# Nanobody interface with a RimJ/RimL family N-acetyltransferase

The target was a RimJ/RimL family protein N-acetyltransferase from Microbacteriaceae.

Target sequence, possibly a single domain: MAVPFRGRGLLTEAAHAVVEFGFDSAPAGLGLVRIEWHAYAGNVASARVARRVGFHFEGTLRLGAAGRNGREDDWVAGMLVGDREKSPAWSILP

Starting nanobody, numbered sequentially rather than by an antibody scheme: QVKLQESGGGLVQPGGSLRLSCASSVPLFPQIPTGWYRQAPGKQRELVAGISSDDSYYYADSVKGRFTISRDDAKNTVFLQMNSLTTEDTAVYYCNAVVIFFGVHLSYWGQGTQVTVSS

Modelled complex:
């Protein structure tokens, strides 16, 4: 019998909670109007979570991130307070 | 309700010292990037001192040797010790922290504390 819990949804739930805390007004949260997601280019698993949470892909910053082995390309997405729509297609994801 | 709260600003004579504190009411994980910025009237906000996620320290050239940033994780507080102050250091000082979780960046600021260096 497979274990009844599913680990894959935990990251999405956690990301939702972080975003809610960022957007919620005081005293519940930080009252932000825009939140960004960043990942090294190629981190498709993180990108899928960000899209599922509702981030809108905005582009690739050439060598925009410092990495363990030097600078790497940076994927950037954003979410605005009040976004209600499913995120549009992401050019870096199928 | 209060996310970051700066204190310790005030009026000081040239050559004097001040110690700024930035207390967070939001839990911070160890190694959270933090920094002090300042903004003089009519100027852009500039980074003065920072602690990066790998515990590297940054100081603007104009404050090197005079200012020291430090962190007390047990008190959830970041400090800026400012020595040998000049009138050019007059500004509102802001602290900033960036919480990163699964690539999601929450960058947030305090309300600022005024530092005035005047004879």
């Amino acid at each position: 019998m497979a274990v009844p819990f599913r680990g894959r949804g935990l990251l999405t739930e956690a990301a939702h909670a972080v975003v809610e805390f960022g957007f919620d007004s005081a005293p519940a949260g930080l009252g932000l109007v825009r939140i960004e997601w960043h990942a090294y280019a190629g981190n498709v698993a993180s990108a899928r979570v960000a899209r599922r949470v509702g981030f809108h892909f905005e582009g690739t910053l050439r060598l925009g991130a410092a990495g363990r082995n030097g600078r790497e390309d940076d994927w950037v997405a954003g979410m605005l307070v009040g976004d209600r729509e499913k995120s549009p297609a992401w050019s870096i994801l199928p | 309700q209060v996310k970051l709260q700066e204190s310790g600003g005030g009026l000081v004579q040239p050559g004097g010292s001040l110690r700024l504190s930035c207390a967070s009411s939001v839990p911070l994980f160890p190694q959270i990037p933090t920094g002090w910025y300042r903004q003089a009237p009519g100027k852009q906000r500039e980074l003065v001192a920072g602690i990066s996620s790998d515990d590297s320290y940054y100081y603007a050239d104009s404050v090197k040797g005079r200012f020291t940033i430090s962190r007390d994780d047990a008190k959830n507080t970041v400090f800026l010790q400012m020595n040998s102050l000049t009138t050019e250091d007059t500004a509102v000082y802001y602290c900033n922290a960036v919480v990163i979780f699964f690539g999601v960046h929450l960058s947030y600021w305090g309300q600022g504390t005024q530092v005035t260096v005047s004879s």

All structures and binding outcomes here were computed, and none was measured.

## CDR3 against the target's helix and loop

In the variant changing the binder's leucine 106 to phenylalanine and tyrosine 108 to arginine, the predicted hold on the target was far weaker. Leu106, in CDR3, had nestled among the target's Val18, Phe21, Gly22, Leu30, Leu32 and Ile35, while Tyr108 lay against target Leu30. The variant had no reliable pose. A rigid ring may have crowded that site, and a charge may have suited Leu30 poorly.

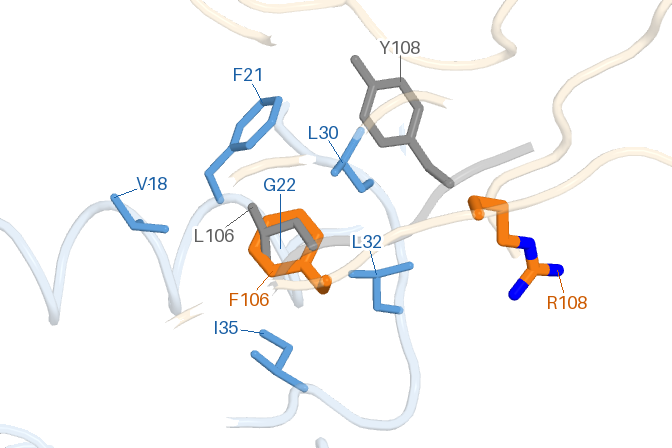
Leucine 106 to phenylalanine and tyrosine 108 to arginine near target Val18, Phe21 and Leu30, with old side chains gray, new ones orange and target residues blue. The close-ups each come from a single predicted structure, whose polar contacts are dashed; the text follows the consensus of the predictions, so the two can differ.

Changing CDR3 phenylalanine 102 to leucine and valine 104 to isoleucine was predicted to favor complex formation. Position 102 shifted along the target's helix from Leu11 and Ala14 to Ala14 and Ala15. Ile104 kept valine's contacts with target Val18 and Phe55 and also reached Ala15. The aliphatic pair probably fitted this nonpolar surface more closely, and both edits entered the running best.

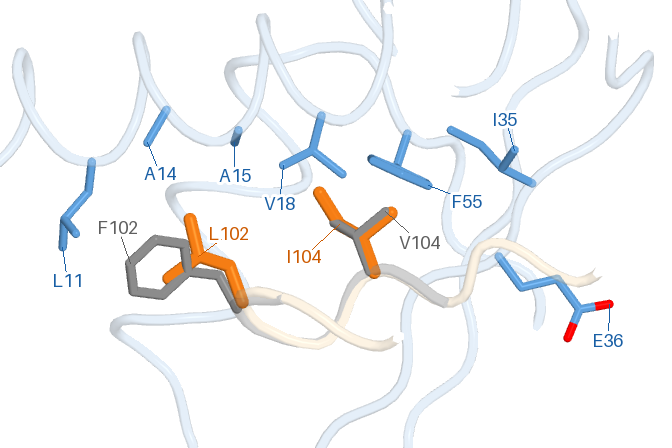
Phenylalanine 102 to leucine and valine 104 to isoleucine beside target Leu11, Ala14, Ala15, Val18 and Phe55.

Computed scoring placed leucine 106 to phenylalanine with tyrosine 108 to valine far below the running best. No dependable pose replaced the old packing around target Val18 and Leu30. Keeping position 108 nonpolar did not rescue Phe106, which cast suspicion on the ring, although valine may also have been too short to cover Leu30.

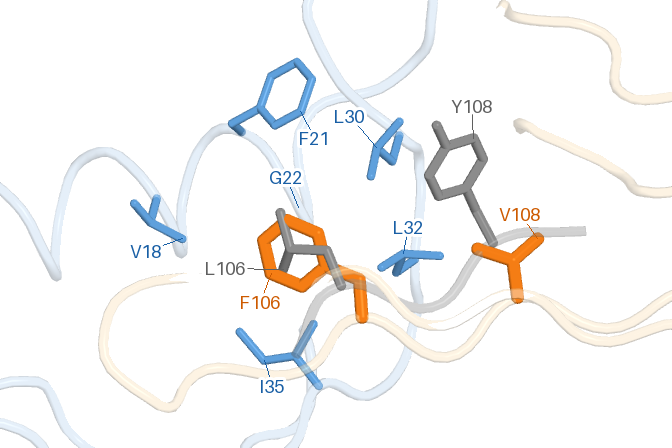
Leucine 106 to phenylalanine and tyrosine 108 to valine near target Val18, Phe21, Leu30 and Ile35.

With serine 107 to glycine and tyrosine 108 to glutamine, modelled binding came out much weaker than for the running best. Ser107 had only grazed target Leu32, and Tyr108 had covered Leu30. The variant could not be placed with confidence even though it kept Leu106. Glycine may have loosened CDR3, or polar glutamine may have been a poor partner for Leu30.

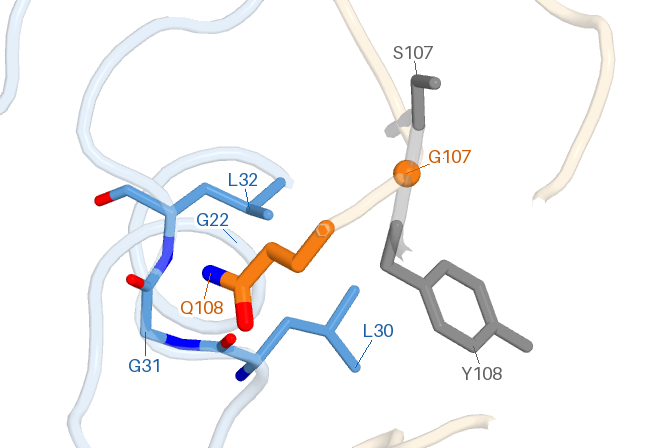
Serine 107 to glycine and tyrosine 108 to glutamine, laid onto the earlier design's pose near target Leu30 and Leu32.

## CDR3 along the target's strand

Threonine 34 to leucine and histidine 105 to arginine were evaluated together, and the predicted effect on binding was neutral. Position 34, in CDR1, made no steady target contact either way. Like histidine, Arg105 formed a main-chain hydrogen bond with target Glu36 and rested against His38, and such a bond needs no particular side chain. Target Ala14 passed from the binder's Leu102 to its Phe101. Neither edit was kept.

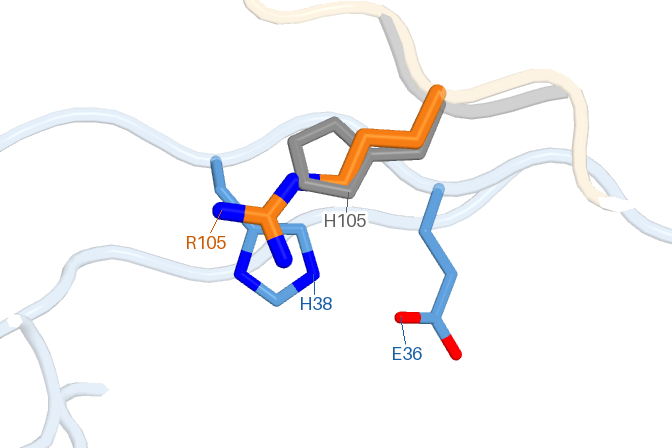
Histidine 105 to arginine beside target Glu36 and His38.

In the variant taking glycine 103 to glutamine and leucine 106 to glycine, the binder's computed hold was far weaker. Gly103 had paired its backbone with that of target His38, and Leu106 had filled the hydrophobic site between helix, loop and strand. No credible pose emerged. Removing leucine presumably emptied that site, while a side chain at 103 may have hindered the close approach to the strand.

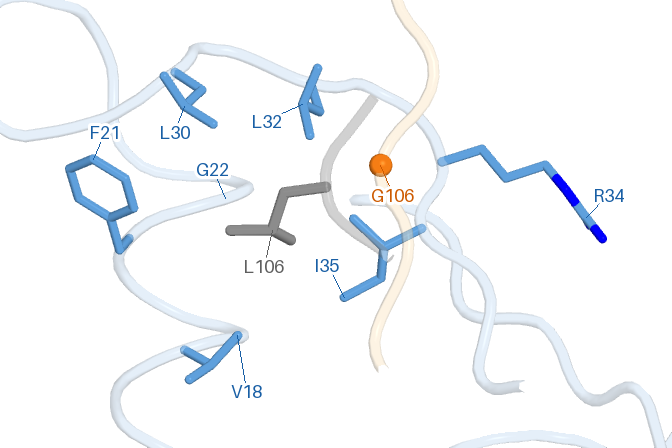
Leucine 106 to glycine among target Val18, Phe21, Leu30, Leu32 and Ile35.

Isoleucine 104 to leucine with tyrosine 108 to arginine was predicted to strongly disfavor complex formation. Ile104 had touched target Ala15, Val18 and Phe55, but the variant's placement was too uncertain to assign contacts. Leucine lacks the beta branching of valine and isoleucine, which suits an extended backbone. However, Arg108 again put a charge where tyrosine had met target Leu30, so either edit could have been responsible.

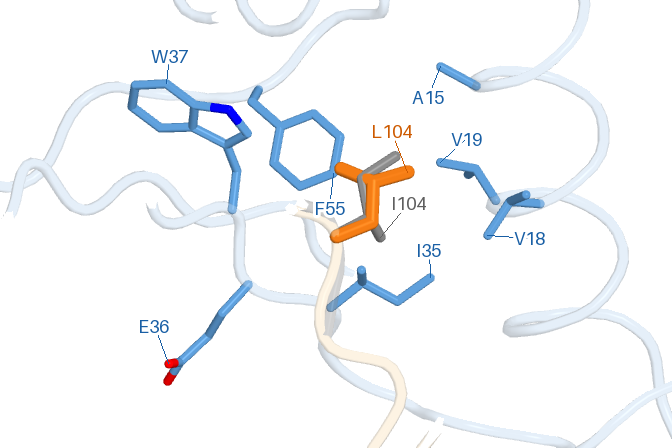
Isoleucine 104 to leucine near target Ala15, Val18, Val19 and Phe55.

Scoring of valine 99 to phenylalanine with histidine 105 to arginine put predicted binding above the running best. Val99, in CDR3, had made no lasting target contact, whereas the longer Phe99 reached Val18. Arg105 preserved the interactions with target Glu36 and His38. The binder's Phe101 gained Ala14, while its Leu102 left Ala14 and Ala15 and formed a hydrogen bond from its backbone to target Trp37. Since Arg105 had appeared in a neutral variant, Phe99 seemed the likelier cause, though it was never tried alone. Both edits were carried forward.

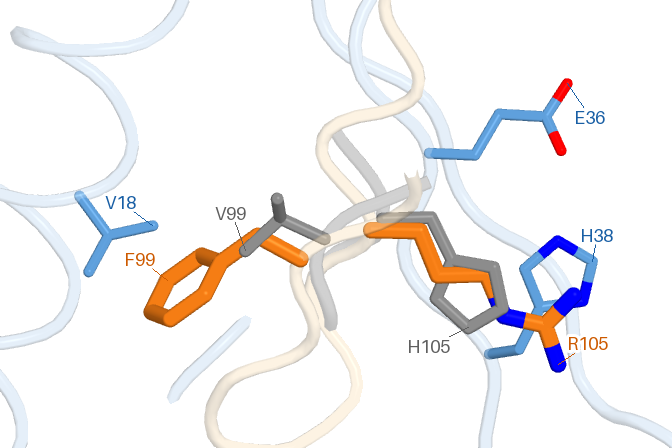
Valine 99 to phenylalanine and histidine 105 to arginine with target Val18, Glu36 and His38.

## Positions across the three CDRs

With aspartate 55 to glycine in CDR2 and valine 98 to lysine in CDR3, predicted binding came out weaker than for the running best. Neither binder position touched the target consistently, before or after, so the contacts did not explain the loss.

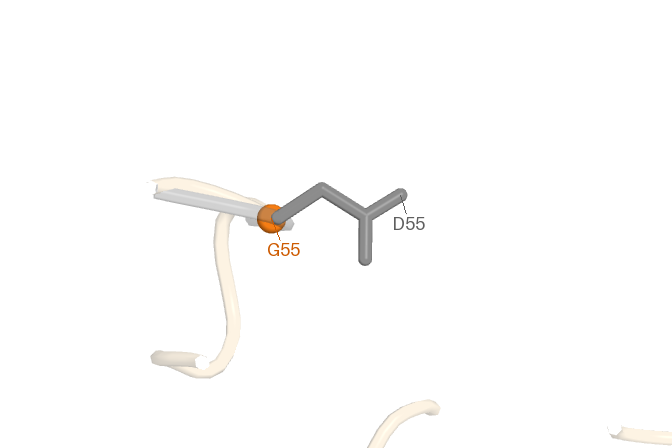
Aspartate 55 to glycine, with the old binder laid onto the new pose and no target residue close enough to draw.

For phenylalanine 101 to methionine with serine 107 to isoleucine, the computed call on binding was unfavorable. Phe101 had spanned target Ala14, Ala15 and Val18, but methionine kept only Val18. Ile107 merely brushed target Leu32, as serine had. The binder's Leu102 returned to the two alanines and gave up its hydrogen bond to Trp37. These shifts did not establish which edit was costly.

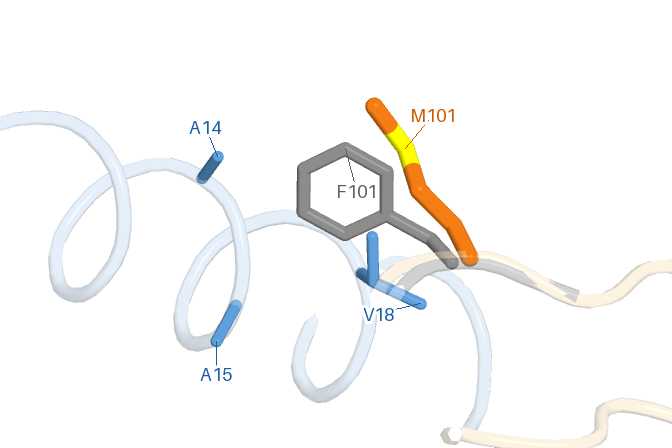
Phenylalanine 101 to methionine against target Ala14, Ala15 and Val18.

In the variant with isoleucine 32 to phenylalanine and proline 33 to threonine, both in CDR1, the modelled hold on the target was far stronger. Ile32 had lacked a steady contact, while Phe32 settled against target Phe21 and Leu30. Position 33 stayed off the target. The binder's N-terminus also engaged the target's loop, with Gln1 meeting Gly31 and Leu32, and Val2 forming a main-chain hydrogen bond with Leu30. The new ring plausibly extended the hydrophobic interface, and losing proline may have let CDR1 adjust. Both edits joined the running best.

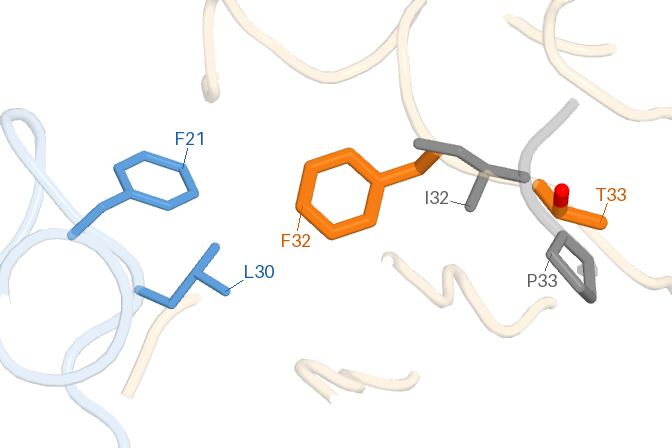
Isoleucine 32 to phenylalanine and proline 33 to threonine near target Phe21 and Leu30.

Leucine 28 to valine with leucine 106 to tyrosine was expected to disfavor complex formation heavily. Val28, in CDR1, retained leucine's contact with target Phe21. Tyr106 stayed in the hydrophobic site and hydrogen-bonded to the backbone of target Val18, but lost Phe21. The binder's Phe32 also lost Phe21, its Phe101 lost Ala15, and its Leu102 lost a hydrogen bond to target Ser46. The bulkier ring may have disturbed the surrounding fit by more than a new bond could repay.

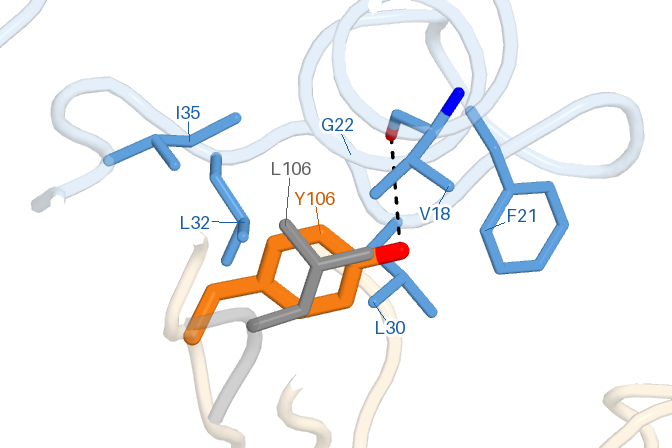
Leucine 106 to tyrosine among target Val18, Phe21, Gly22, Leu30, Leu32 and Ile35.

## Side chains facing the helix, strand and loop

Computed scoring set phenylalanine 101 to alanine with arginine 105 to histidine level with the running best. Ala101 left target Ala14 and Ala15 and only skimmed Val18, while His105 kept arginine's contacts. In the binder, Leu102 moved from target Leu11 to the vacated alanines and lost its Trp37 bond, and Ile104 took over Val18 from Phe99. This repacking may have compensated, suggesting that the ring at 101 was dispensable. The edits were not kept.

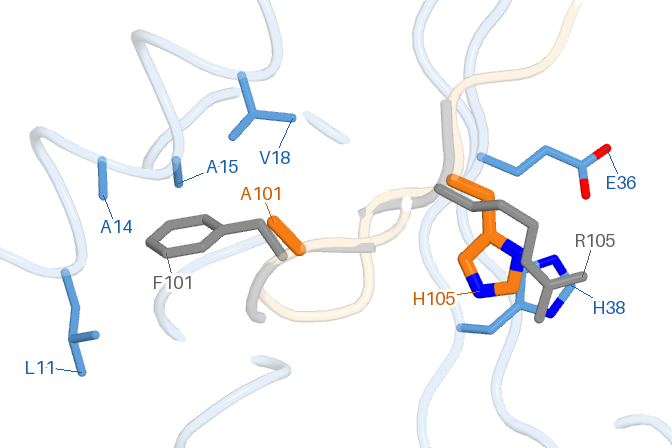
Phenylalanine 101 to alanine and arginine 105 to histidine near target Ala14, Ala15, Val18, Glu36 and His38.

With arginine 105 to tyrosine and tyrosine 108 to methionine, predicted binding came out about equal to the running best, which stayed unchanged. Tyr105 maintained the backbone bond to target Glu36 and the contact with His38. Met108 still covered target Leu30, suggesting that a long nonpolar chain could stand in for the ring. The binder's Pro27 gained target Phe21, while Gln1 lost Gly31 and Leu32, and Val2 lost its bond to Leu30.

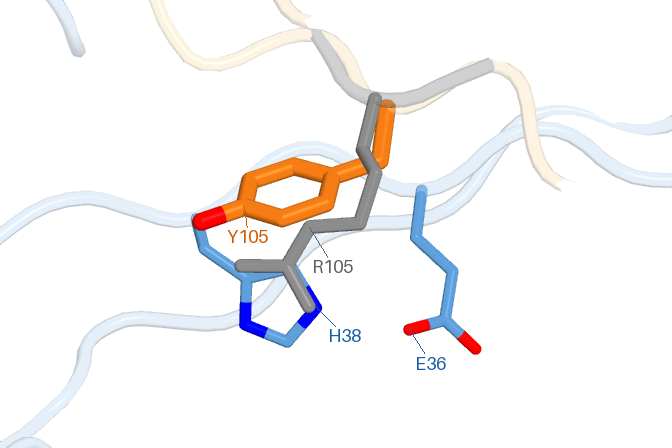
Arginine 105 to tyrosine beside target Glu36 and His38.

Phenylalanine 99 to aspartate and leucine 106 to glutamate were evaluated as a pair, and the predicted effect on binding was strongly unfavorable. Both original side chains had lain against target Val18, with Leu106 also contacting the surrounding nonpolar residues. The variant yielded no trustworthy pose, probably because burying carboxylates there would strip away their water without supplying charged partners.

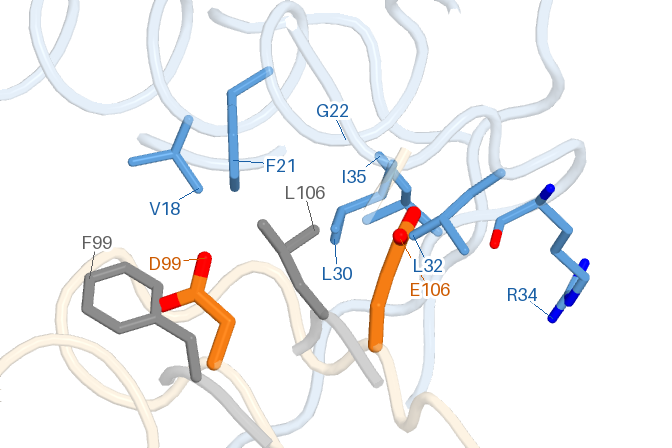
Phenylalanine 99 to aspartate and leucine 106 to glutamate, laid onto the earlier design's pose near target Val18, Phe21 and Leu30.

In the variant changing phenylalanine 32 to leucine and leucine 102 to isoleucine, the binder's predicted hold was much weaker. Position 32 lost target Phe21 and Leu30. Ile102 kept the hydrogen bonds from its backbone to target Trp37 and Ser46 but traded Leu11 for Val49. The binder's Gln1 lost Gly31 and Leu32 and its Val2 lost Ala26, although Lys3 gained Leu30 and a bond to the backbone of Gly29. The result fitted a role for the ring at 32 without excluding a cost from Ile102.

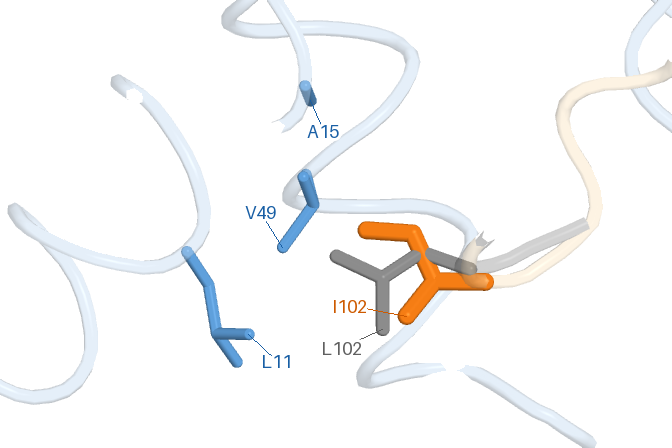
Leucine 102 to isoleucine near target Leu11, Ala15 and Val49.

## The whole interface

The best design overall carried Phe32, Thr33, Phe99, Leu102, Ile104 and Arg105. It was predicted to bind far better than the starting nanobody, with a confidently modelled interface.

Final sequence: QVKLQESGGGLVQPGGSLRLSCASSVPLFPQFTTGWYRQAPGKQRELVAGISSDDSYYYADSVKGRFTISRDDAKNTVFLQMNSLTTEDTAVYYCNAVFIFLGIRLSYWGQGTQVTVSS

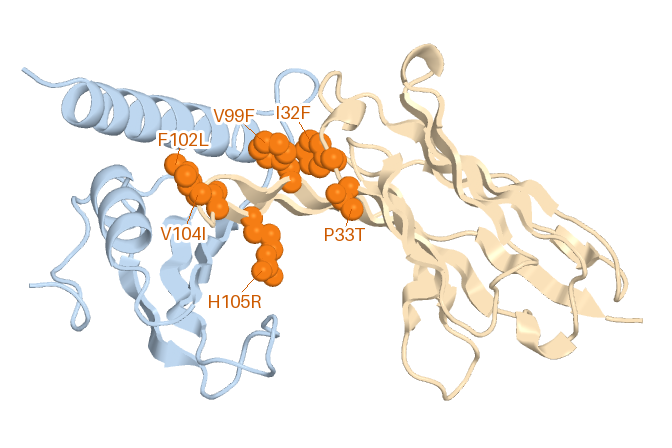
The final complex, with the target pale blue, the binder pale orange and side chains that differ from the start as orange spheres.

The predictions favored hydrophobic coverage of the target's helix and adjoining loop, together with backbone pairing along its strand. Leucine at binder position 106 appeared central, filling the site around target Val18, Phe21 and Leu30. Phenylalanine was favored at 32, against Phe21 and Leu30, and at 99, against Val18. Leu102 and Ile104 suited the helix, and position 108 accepted tyrosine or methionine over Leu30. Gly103 and residue 105 supplied the backbone bonds, with histidine, arginine and tyrosine all tolerated at 105.

The predictions argued against aromatic residues, glycine or glutamate at 106, against short, polar or charged residues at 108, and against aspartate at 99 or leucine at 32. Because every edit came with a partner, these preferences remained inferences from pairs.